The target is a VanZ-like domain-containing protein from Rhodoferax.

Target sequence: MATSLFWKTSFWALVLTTLWLSLVPSEQVPSAFHFWDKAQHALGFTGLTFLGLMAYPGRLPRVMLGLALFGAGIEVVQGLTGWRQGDWQDWIADCAGLVIGYSVWRIGRLLVRNLT

Starting binder sequence: SELRLFQLKILEKFIEEMIKLIKIMIKLLTAQLKDMIENGDLSSPMTQGAIAWITTLIQILTGQLPQLKQLEKMVKKEKKAAKKKVRRERAARQ

The two are predicted to dock like this:
């Protein structure tokens, strides 16, 4: 119960933070992050995927599909603002993060099984 | 202009709902933090790490609210200007 709530609240807080980052003008992002554009997408979606799979065990295809669509939806939202640009290469980075996050989650589960 | 007005209406609604959801999430995280402090094993590194993580999430979400409220005001101003422009364009066509 409490563990499931921890993973779910962490996941949805990160979802809301990702949406906030997609909406605010890029001038408010520290200049150090300008070299991290694609890495931020991949790292962020690595975290989203891991937390989503921990929050909703047994719903792997639903989590993966939903996050892939969420990444595409970010492009739509950025297009509505007029001050952010959507970029399909950002969606490619999001998808790489999905794969990495799945791999981290999978490896972690296999290590636990091998130790027990 | 009419397309842009429609886009701004959607964006305004999206930001308003996001602000509501962030406020709800802050309340849920605050309640979770309080429960961890009152009922958790505070000597456990797992519990200490979870408290630090939830505290950080609350701080991040709380910091988002002023920026989103400023963005909401900006979108409302642009919507009002777009609405006025549409009315002028319709009047000029008649």
């Amino acid at each position: 119960m409490a563990t499931s709530l921890f993973w779910k609240t962490s996941f949805w807080a990160l979802v809301l933070t990702t949406l906030w980052l997609s909406l605010v003008p890029s001038e408010q992002v520290p200049s150090a992050f300008h070299f991290w554009d694609k890495a931020q997408h991949a790292l962020g979606f690595t975290g989203l995927t891991f937390l989503g799979l921990m929050a909703y065990p047994g719903r792997l295809p639903r989590v993966m599909l939903g996050l892939a669509l969420f990444g595409a939806g970010i492009e739509v939202v950025q297009g509505l603002t007029g001050w952010r640009q959507g970029d399909w290469q950002d969606w490619i980075a999001d998808c790489a993060g999905l794969v990495i996050g799945y791999s981290v989650w999978r490896i972690g589960r296999l290590l636990v099984r091998n130790l027990t | 202009s009419e397309l842009r007005l429609f886009q701004l209406k959607i964006l305004e609604k999206f930001i308003e709902e996001m602000i509501k959801l962030i406020k709800i999430m802050i309340k849920l995280l605050t309640a979770q933090l309080k429960d961890m402090i009152e009922n958790g094993d505070l000597s456990s590194p797992m519990t200490q790490g979870a408290i630090a993580w939830i505290t950080t999430l609350i701080q991040i979400l709380t910091g988002q609210l002023p920026q989103l409220k400023q963005l909401e005001k900006m979108v409302k101003k642009e919507k009002k200007a777009a609405k006025k422009k549409v009315r002028r364009e319709r009047a000029a066509r008649q």

Every structure and binding outcome here is computed, and none comes from a measurement.

The first variant carries L21Q in the binder's first helix and G63Q in its second. Benchmarked against the starting design, it ranks far higher for predicted binding. L21 only grazes the target's L16, whereas Q21 packs against it. Q63 brushes the target's P30 where glycine had no lasting contact, and the binder's L11 gains the target's W83. Glutamine also favors a helix more than glycine does, which may help, but neither mutation can be credited alone. Both carry forward in the incumbent, the best design so far.

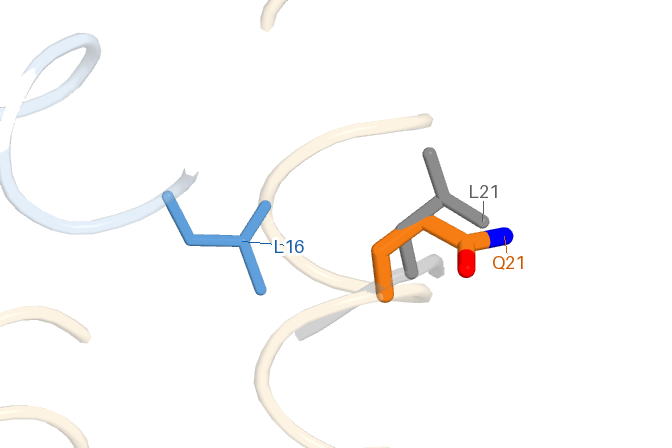
L21Q beside target L16, with the old side chain in gray, the new one in orange and the target in blue. The close-ups each come from a single predicted structure, whose polar contacts are dashed; some don't hold up in repeat predictions, and the text doesn't count them.

With L11A, in the first helix, predicted binding comes out far weaker than for the incumbent. The leucine rests against the target's T81 and W83, and the alanine variant cannot be placed on the target with confidence. A methyl group is probably too short to reach these residues and offers no hydrogen bond in exchange. L11 stays.

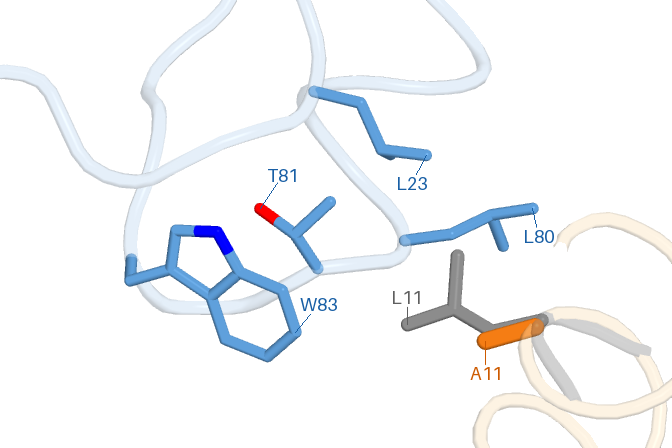
L11A, with the variant laid onto the earlier design's pose, near target L23, L80, T81 and W83.

The predicted consequence of W53M with Q63F, both in the second helix, is greatly weakened binding. The binder's W53 packs against the target's F6 and S10 and hydrogen-bonds to S10, while Q63 only skims the target's P30. The variant has no reliable pose. Methionine lacks both the broad ring and the NH donor of tryptophan, a plausible cause, though Q63F may share the blame. Neither is kept.

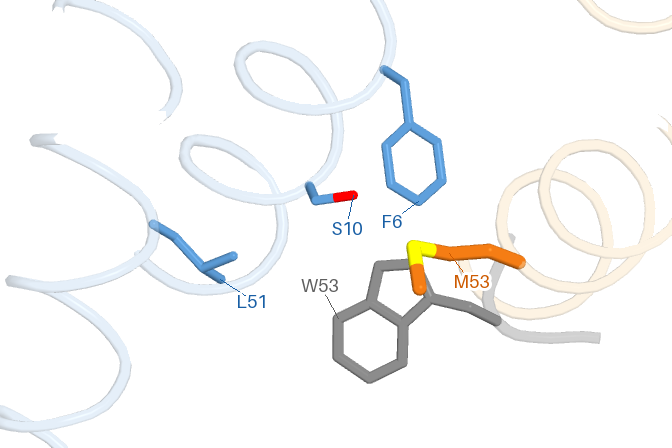
W53M with target F6, S10 and L51.

Q64A, in the second helix, is expected to strengthen the complex with the target. Glutamine hydrogen-bonds to the target's T17 and lies against its W20, and alanine retains only the W20 contact. Elsewhere, the binder's I60 and Q63 now meet W20, and its L61 meets the target's A13. The smaller side chain may let the helix settle closer, gaining packing worth more than the lost hydrogen bond. Q64A joins L21Q and G63Q in the new incumbent.

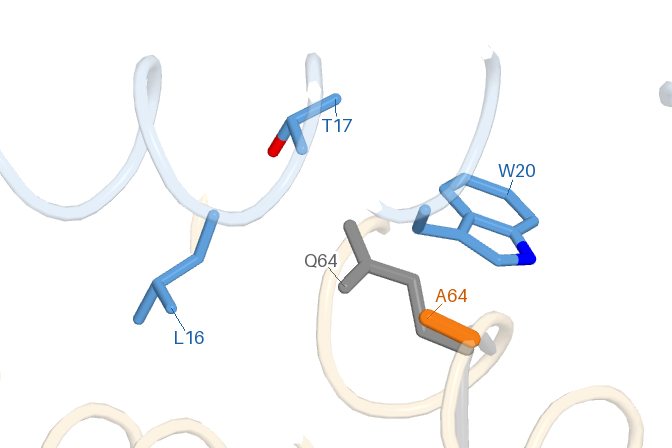
Q64A with target L16, T17 and W20.

If L11K were made, binding would be expected to suffer severely. Lysine still touches the target's W83 but lets go of T81. The binder's R4 also loses its hydrogen bonds to the backbone of target L80 and T81, and the binder's Q7 leaves L80. A long, charged side chain seems to fit poorly here and to loosen the start of the first helix. The incumbent stands.

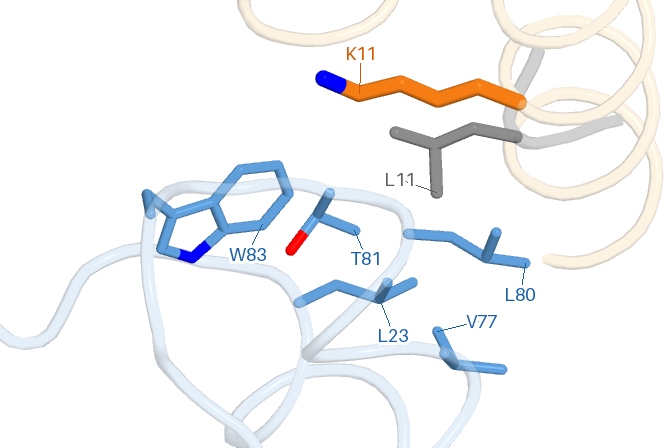
L11K among target L23, V77, L80, T81 and W83.

Basically, I10F leaves predicted binding about where it is. In the first helix, I10 hardly reaches the target's L80, and the larger phenylalanine packs against it. However, binder L11 loses target W83 and binder F14 loses target V77. The gain and the losses may cancel, and the mutation is not kept.

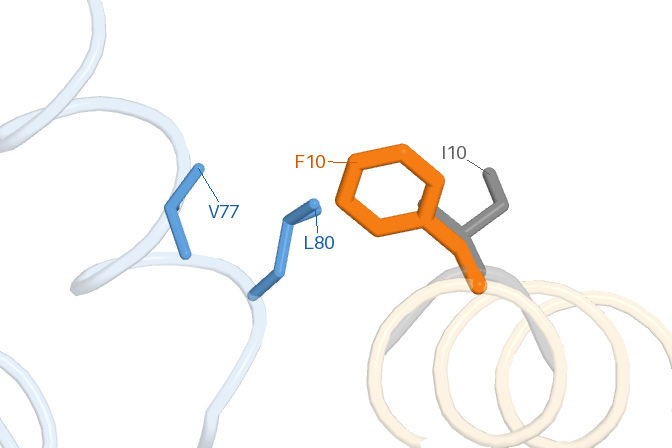
I10F with target V77 and L80.

Benchmarked against the incumbent, the variant with W53Y and L61W ranks far lower for predicted binding. No trustworthy pose emerges, so only the old contacts offer clues. Tyrosine is aromatic but may not reproduce tryptophan's fit against the target's F6 and S10, and a tryptophan at binder position 61 may be too bulky where leucine meets the target's A13. Either could be responsible, and both are dropped.

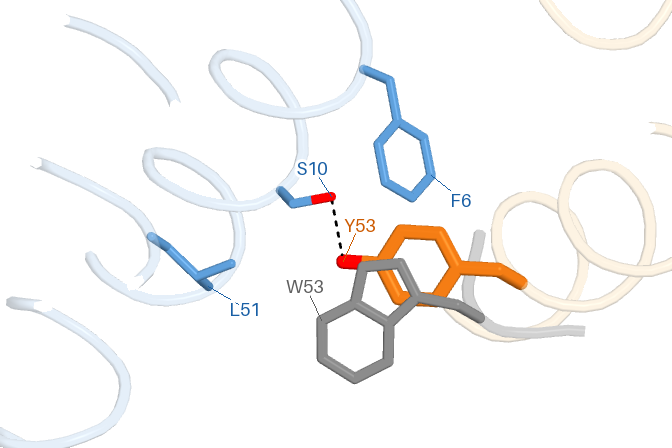
W53Y with target F6, S10 and L51.

With L11N, modelled binding comes out about equal to the incumbent's. Asparagine gives up the packing against the target's T81 and W83 but hydrogen-bonds to the backbone of target L80. The binder's R4 loses its own bond to L80, while its V75 gains W83. These new contacts seem to compensate, which suggests that position 11 can accept a polar side chain that finds a partner. The incumbent keeps leucine.

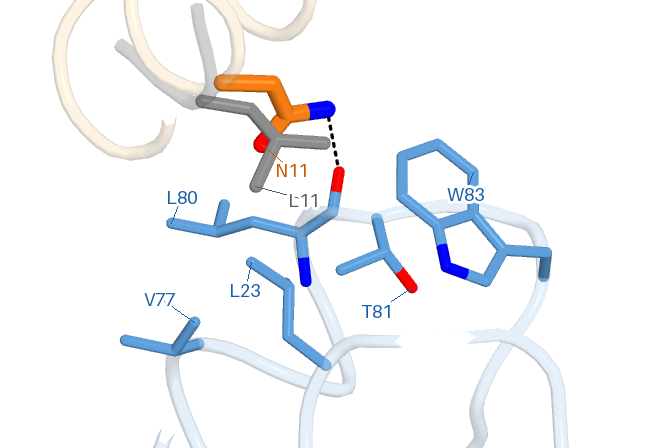
L11N among target L23, V77, L80, T81 and W83.

The computed consequence of Q32E, late in the first helix, is roughly preserved binding. Both side chains hydrogen-bond to the target's T9, and glutamate trades packing against target L5 for a hydrogen bond to the backbone of target F6. Similar in shape and both able to accept hydrogen bonds, they appear to serve equally well. Q32 stays.

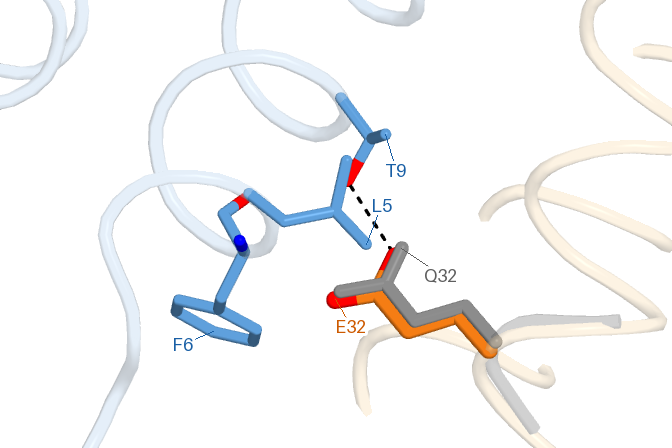
Q32E with target L5, F6 and T9.

Q21M together with Q48R is expected to leave the complex essentially unchanged. Methionine lies against the target's L16 just as glutamine does. Binder position 48, in the second helix, makes no lasting contact with either side chain, so the added charge has no evident partner on the target. Neither mutation is carried forward.

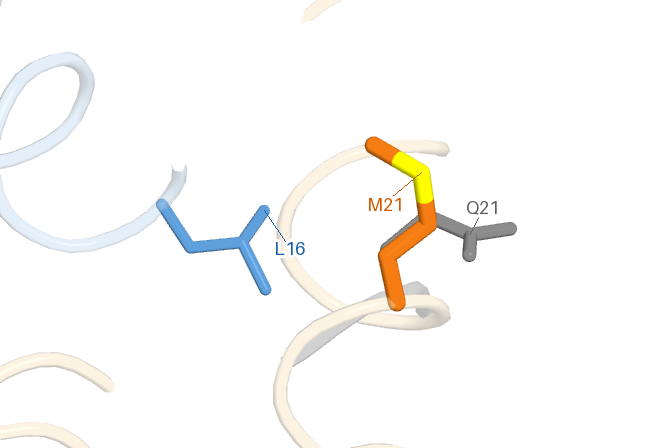
Q21M beside target L16.

If L57H were made, predicted binding would be compromised. In the second helix, L57 covers the target's S10 and A13, whereas histidine touches only A13. A flat, polar ring probably fills the space over these small residues less well than a branched, nonpolar side chain. L57 is retained.

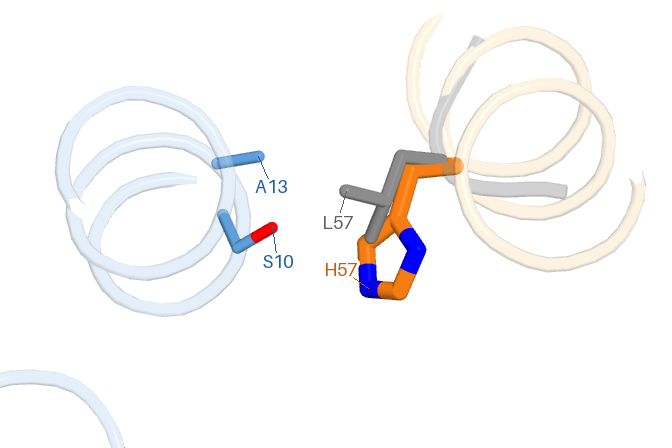
L57H with target S10 and A13.

Basically, I10L with L61Y pushes predicted binding sharply downward. Binder position 10 loses its faint touch on the target's L80. Tyrosine 61 extends leucine's contact with target A13 to L16 and T17, and hydrogen-bonds to T17 and the A13 backbone. Yet the binder's I22, M25 and L57 lose the target's L16, T9 and S10, respectively, although its L29 gains T9. The large ring may win its own contacts by displacing its neighbors, but its effect is not separated from that of I10L. Both are dropped.

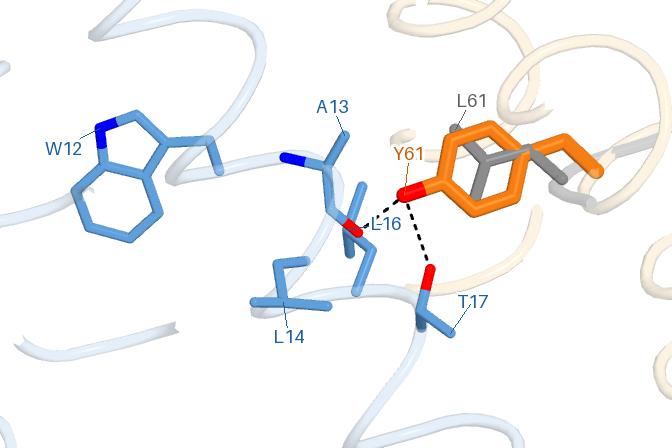
L61Y among target W12, A13, L14, L16 and T17.

Benchmarked against the incumbent, Q21M alone ranks about equally for predicted binding. Contact with the target's L16 again persists, so the glutamine amide appears dispensable there. The result also suggests that Q48R was masking no large effect in the earlier pair. Q21 stays.

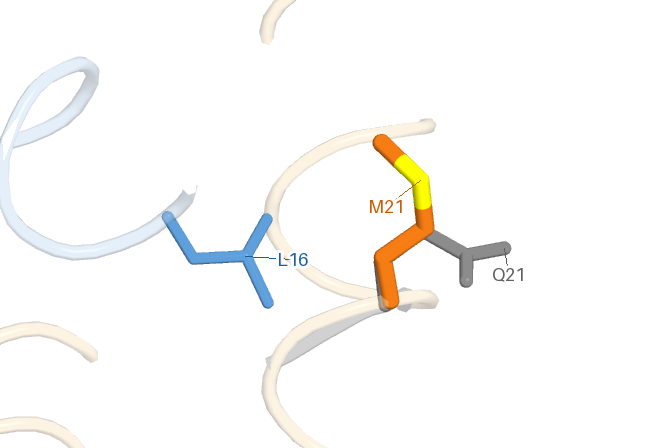
Q21M, as a single mutation, beside target L16.

With R4L, near the start of the first helix, computed binding comes out far weaker than for the incumbent. Arginine hydrogen-bonds to the backbone of the target's L80 and T81, at the end of a helix, where carbonyl groups are often free to accept such bonds. Leucine's side chain cannot donate them and finds no stable contact. The binder shifts and its L11 loses target W83, suggesting that R4 holds this end in place. R4 is kept.

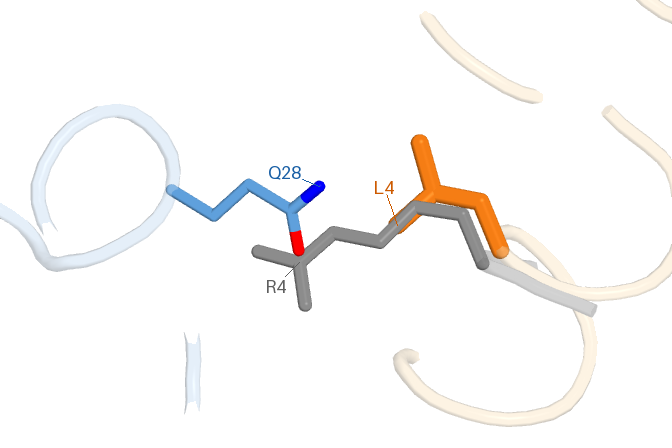
R4L, with the old binder laid onto the new pose, near target Q28.

The predicted consequence of L11A with F14Y is weakened binding. Alanine loses the target's T81 and W83. A helical turn away, F14 spans the target's L19, L23 and V77, while tyrosine retains only L23, perhaps because its hydroxyl suits this nonpolar patch poorly. The binder's R4 also loses its bonds to target L80 and T81. The drop is milder than for L11A alone, but that variant lacks Q64A, so F14Y cannot be called a partial rescue. The incumbent stands.

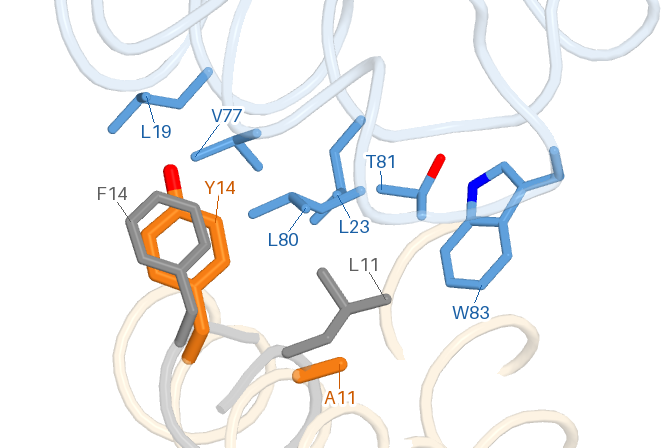
F14Y and L11A with target L19, L23, V77, L80, T81 and W83.

L61P together with L71R, both in the second helix, is expected to weaken the complex greatly. Proline loses the target's A13 and, lacking a backbone NH, may distort the helix. Arginine keeps target W83 but exchanges leucine's contacts with L23 and V24 for P25, bringing a charge to a nonpolar patch. The binder's Q67 and V75 gain target V24 and W83, respectively, while its M25 loses target T9. The damage cannot be assigned to either mutation, and neither is kept.

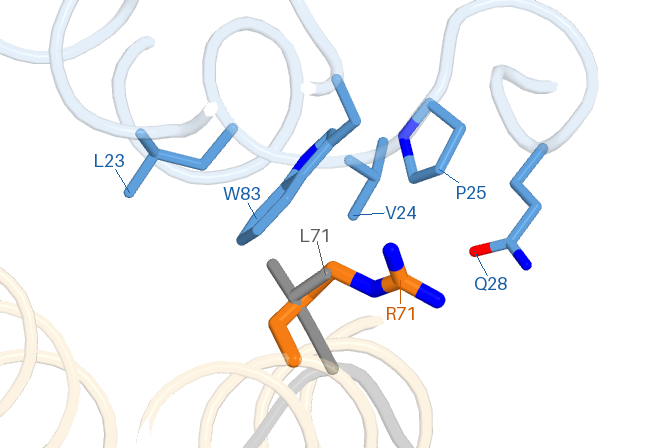
L71R among target L23, V24, P25, Q28 and W83.

The best design overall carries L21Q, G63Q and Q64A. It ranks far above the start for predicted binding, and its interface is modelled with confidence.

Final binder sequence: SELRLFQLKILEKFIEEMIKQIKIMIKLLTAQLKDMIENGDLSSPMTQGAIAWITTLIQILTQALPQLKQLEKMVKKEKKAAKKKVRRERAARQ

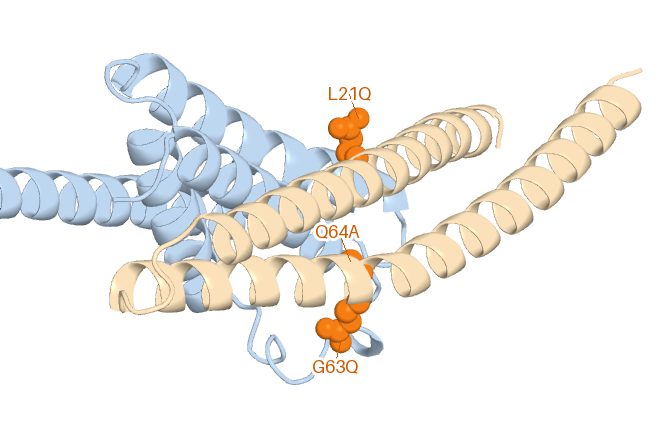
The whole final complex, with the target in pale blue, the binder in pale orange and the side chains from L21Q, G63Q and Q64A as orange spheres.

Against this target, the predictions favor a largely nonpolar face spread over two helices, with hydrogen bonds near its ends. On the binder's first helix, they favor arginine at position 4 for the backbone of target L80 and T81, and leucine at 11 for target T81 and W83, with asparagine a comparable alternative. Binder F14 covers target L19, L23 and V77, and binder M18, I22 and M25 continue that stripe, though these three are untested. Position 21 accepts glutamine or methionine against target L16, and position 32 accepts glutamine or glutamate for target T9.

On the second helix, the predictions favor keeping tryptophan at 53 for target F6 and S10, leucines at 57 and 61 over target A13, and leucine at 71 against target L23, V24 and W83. Beside target W20, they favor a small alanine at 64, with glutamine at 63. The evidence for binder positions 14, 53, 61, 63 and 71 comes only from paired mutations and is less certain. The predictions argue against removing the hydrogen-bond donor at 4, placing alanine or lysine at 11, or placing histidine at 57, and more tentatively against replacing W53, putting a large ring or proline at 61, or putting arginine at 71.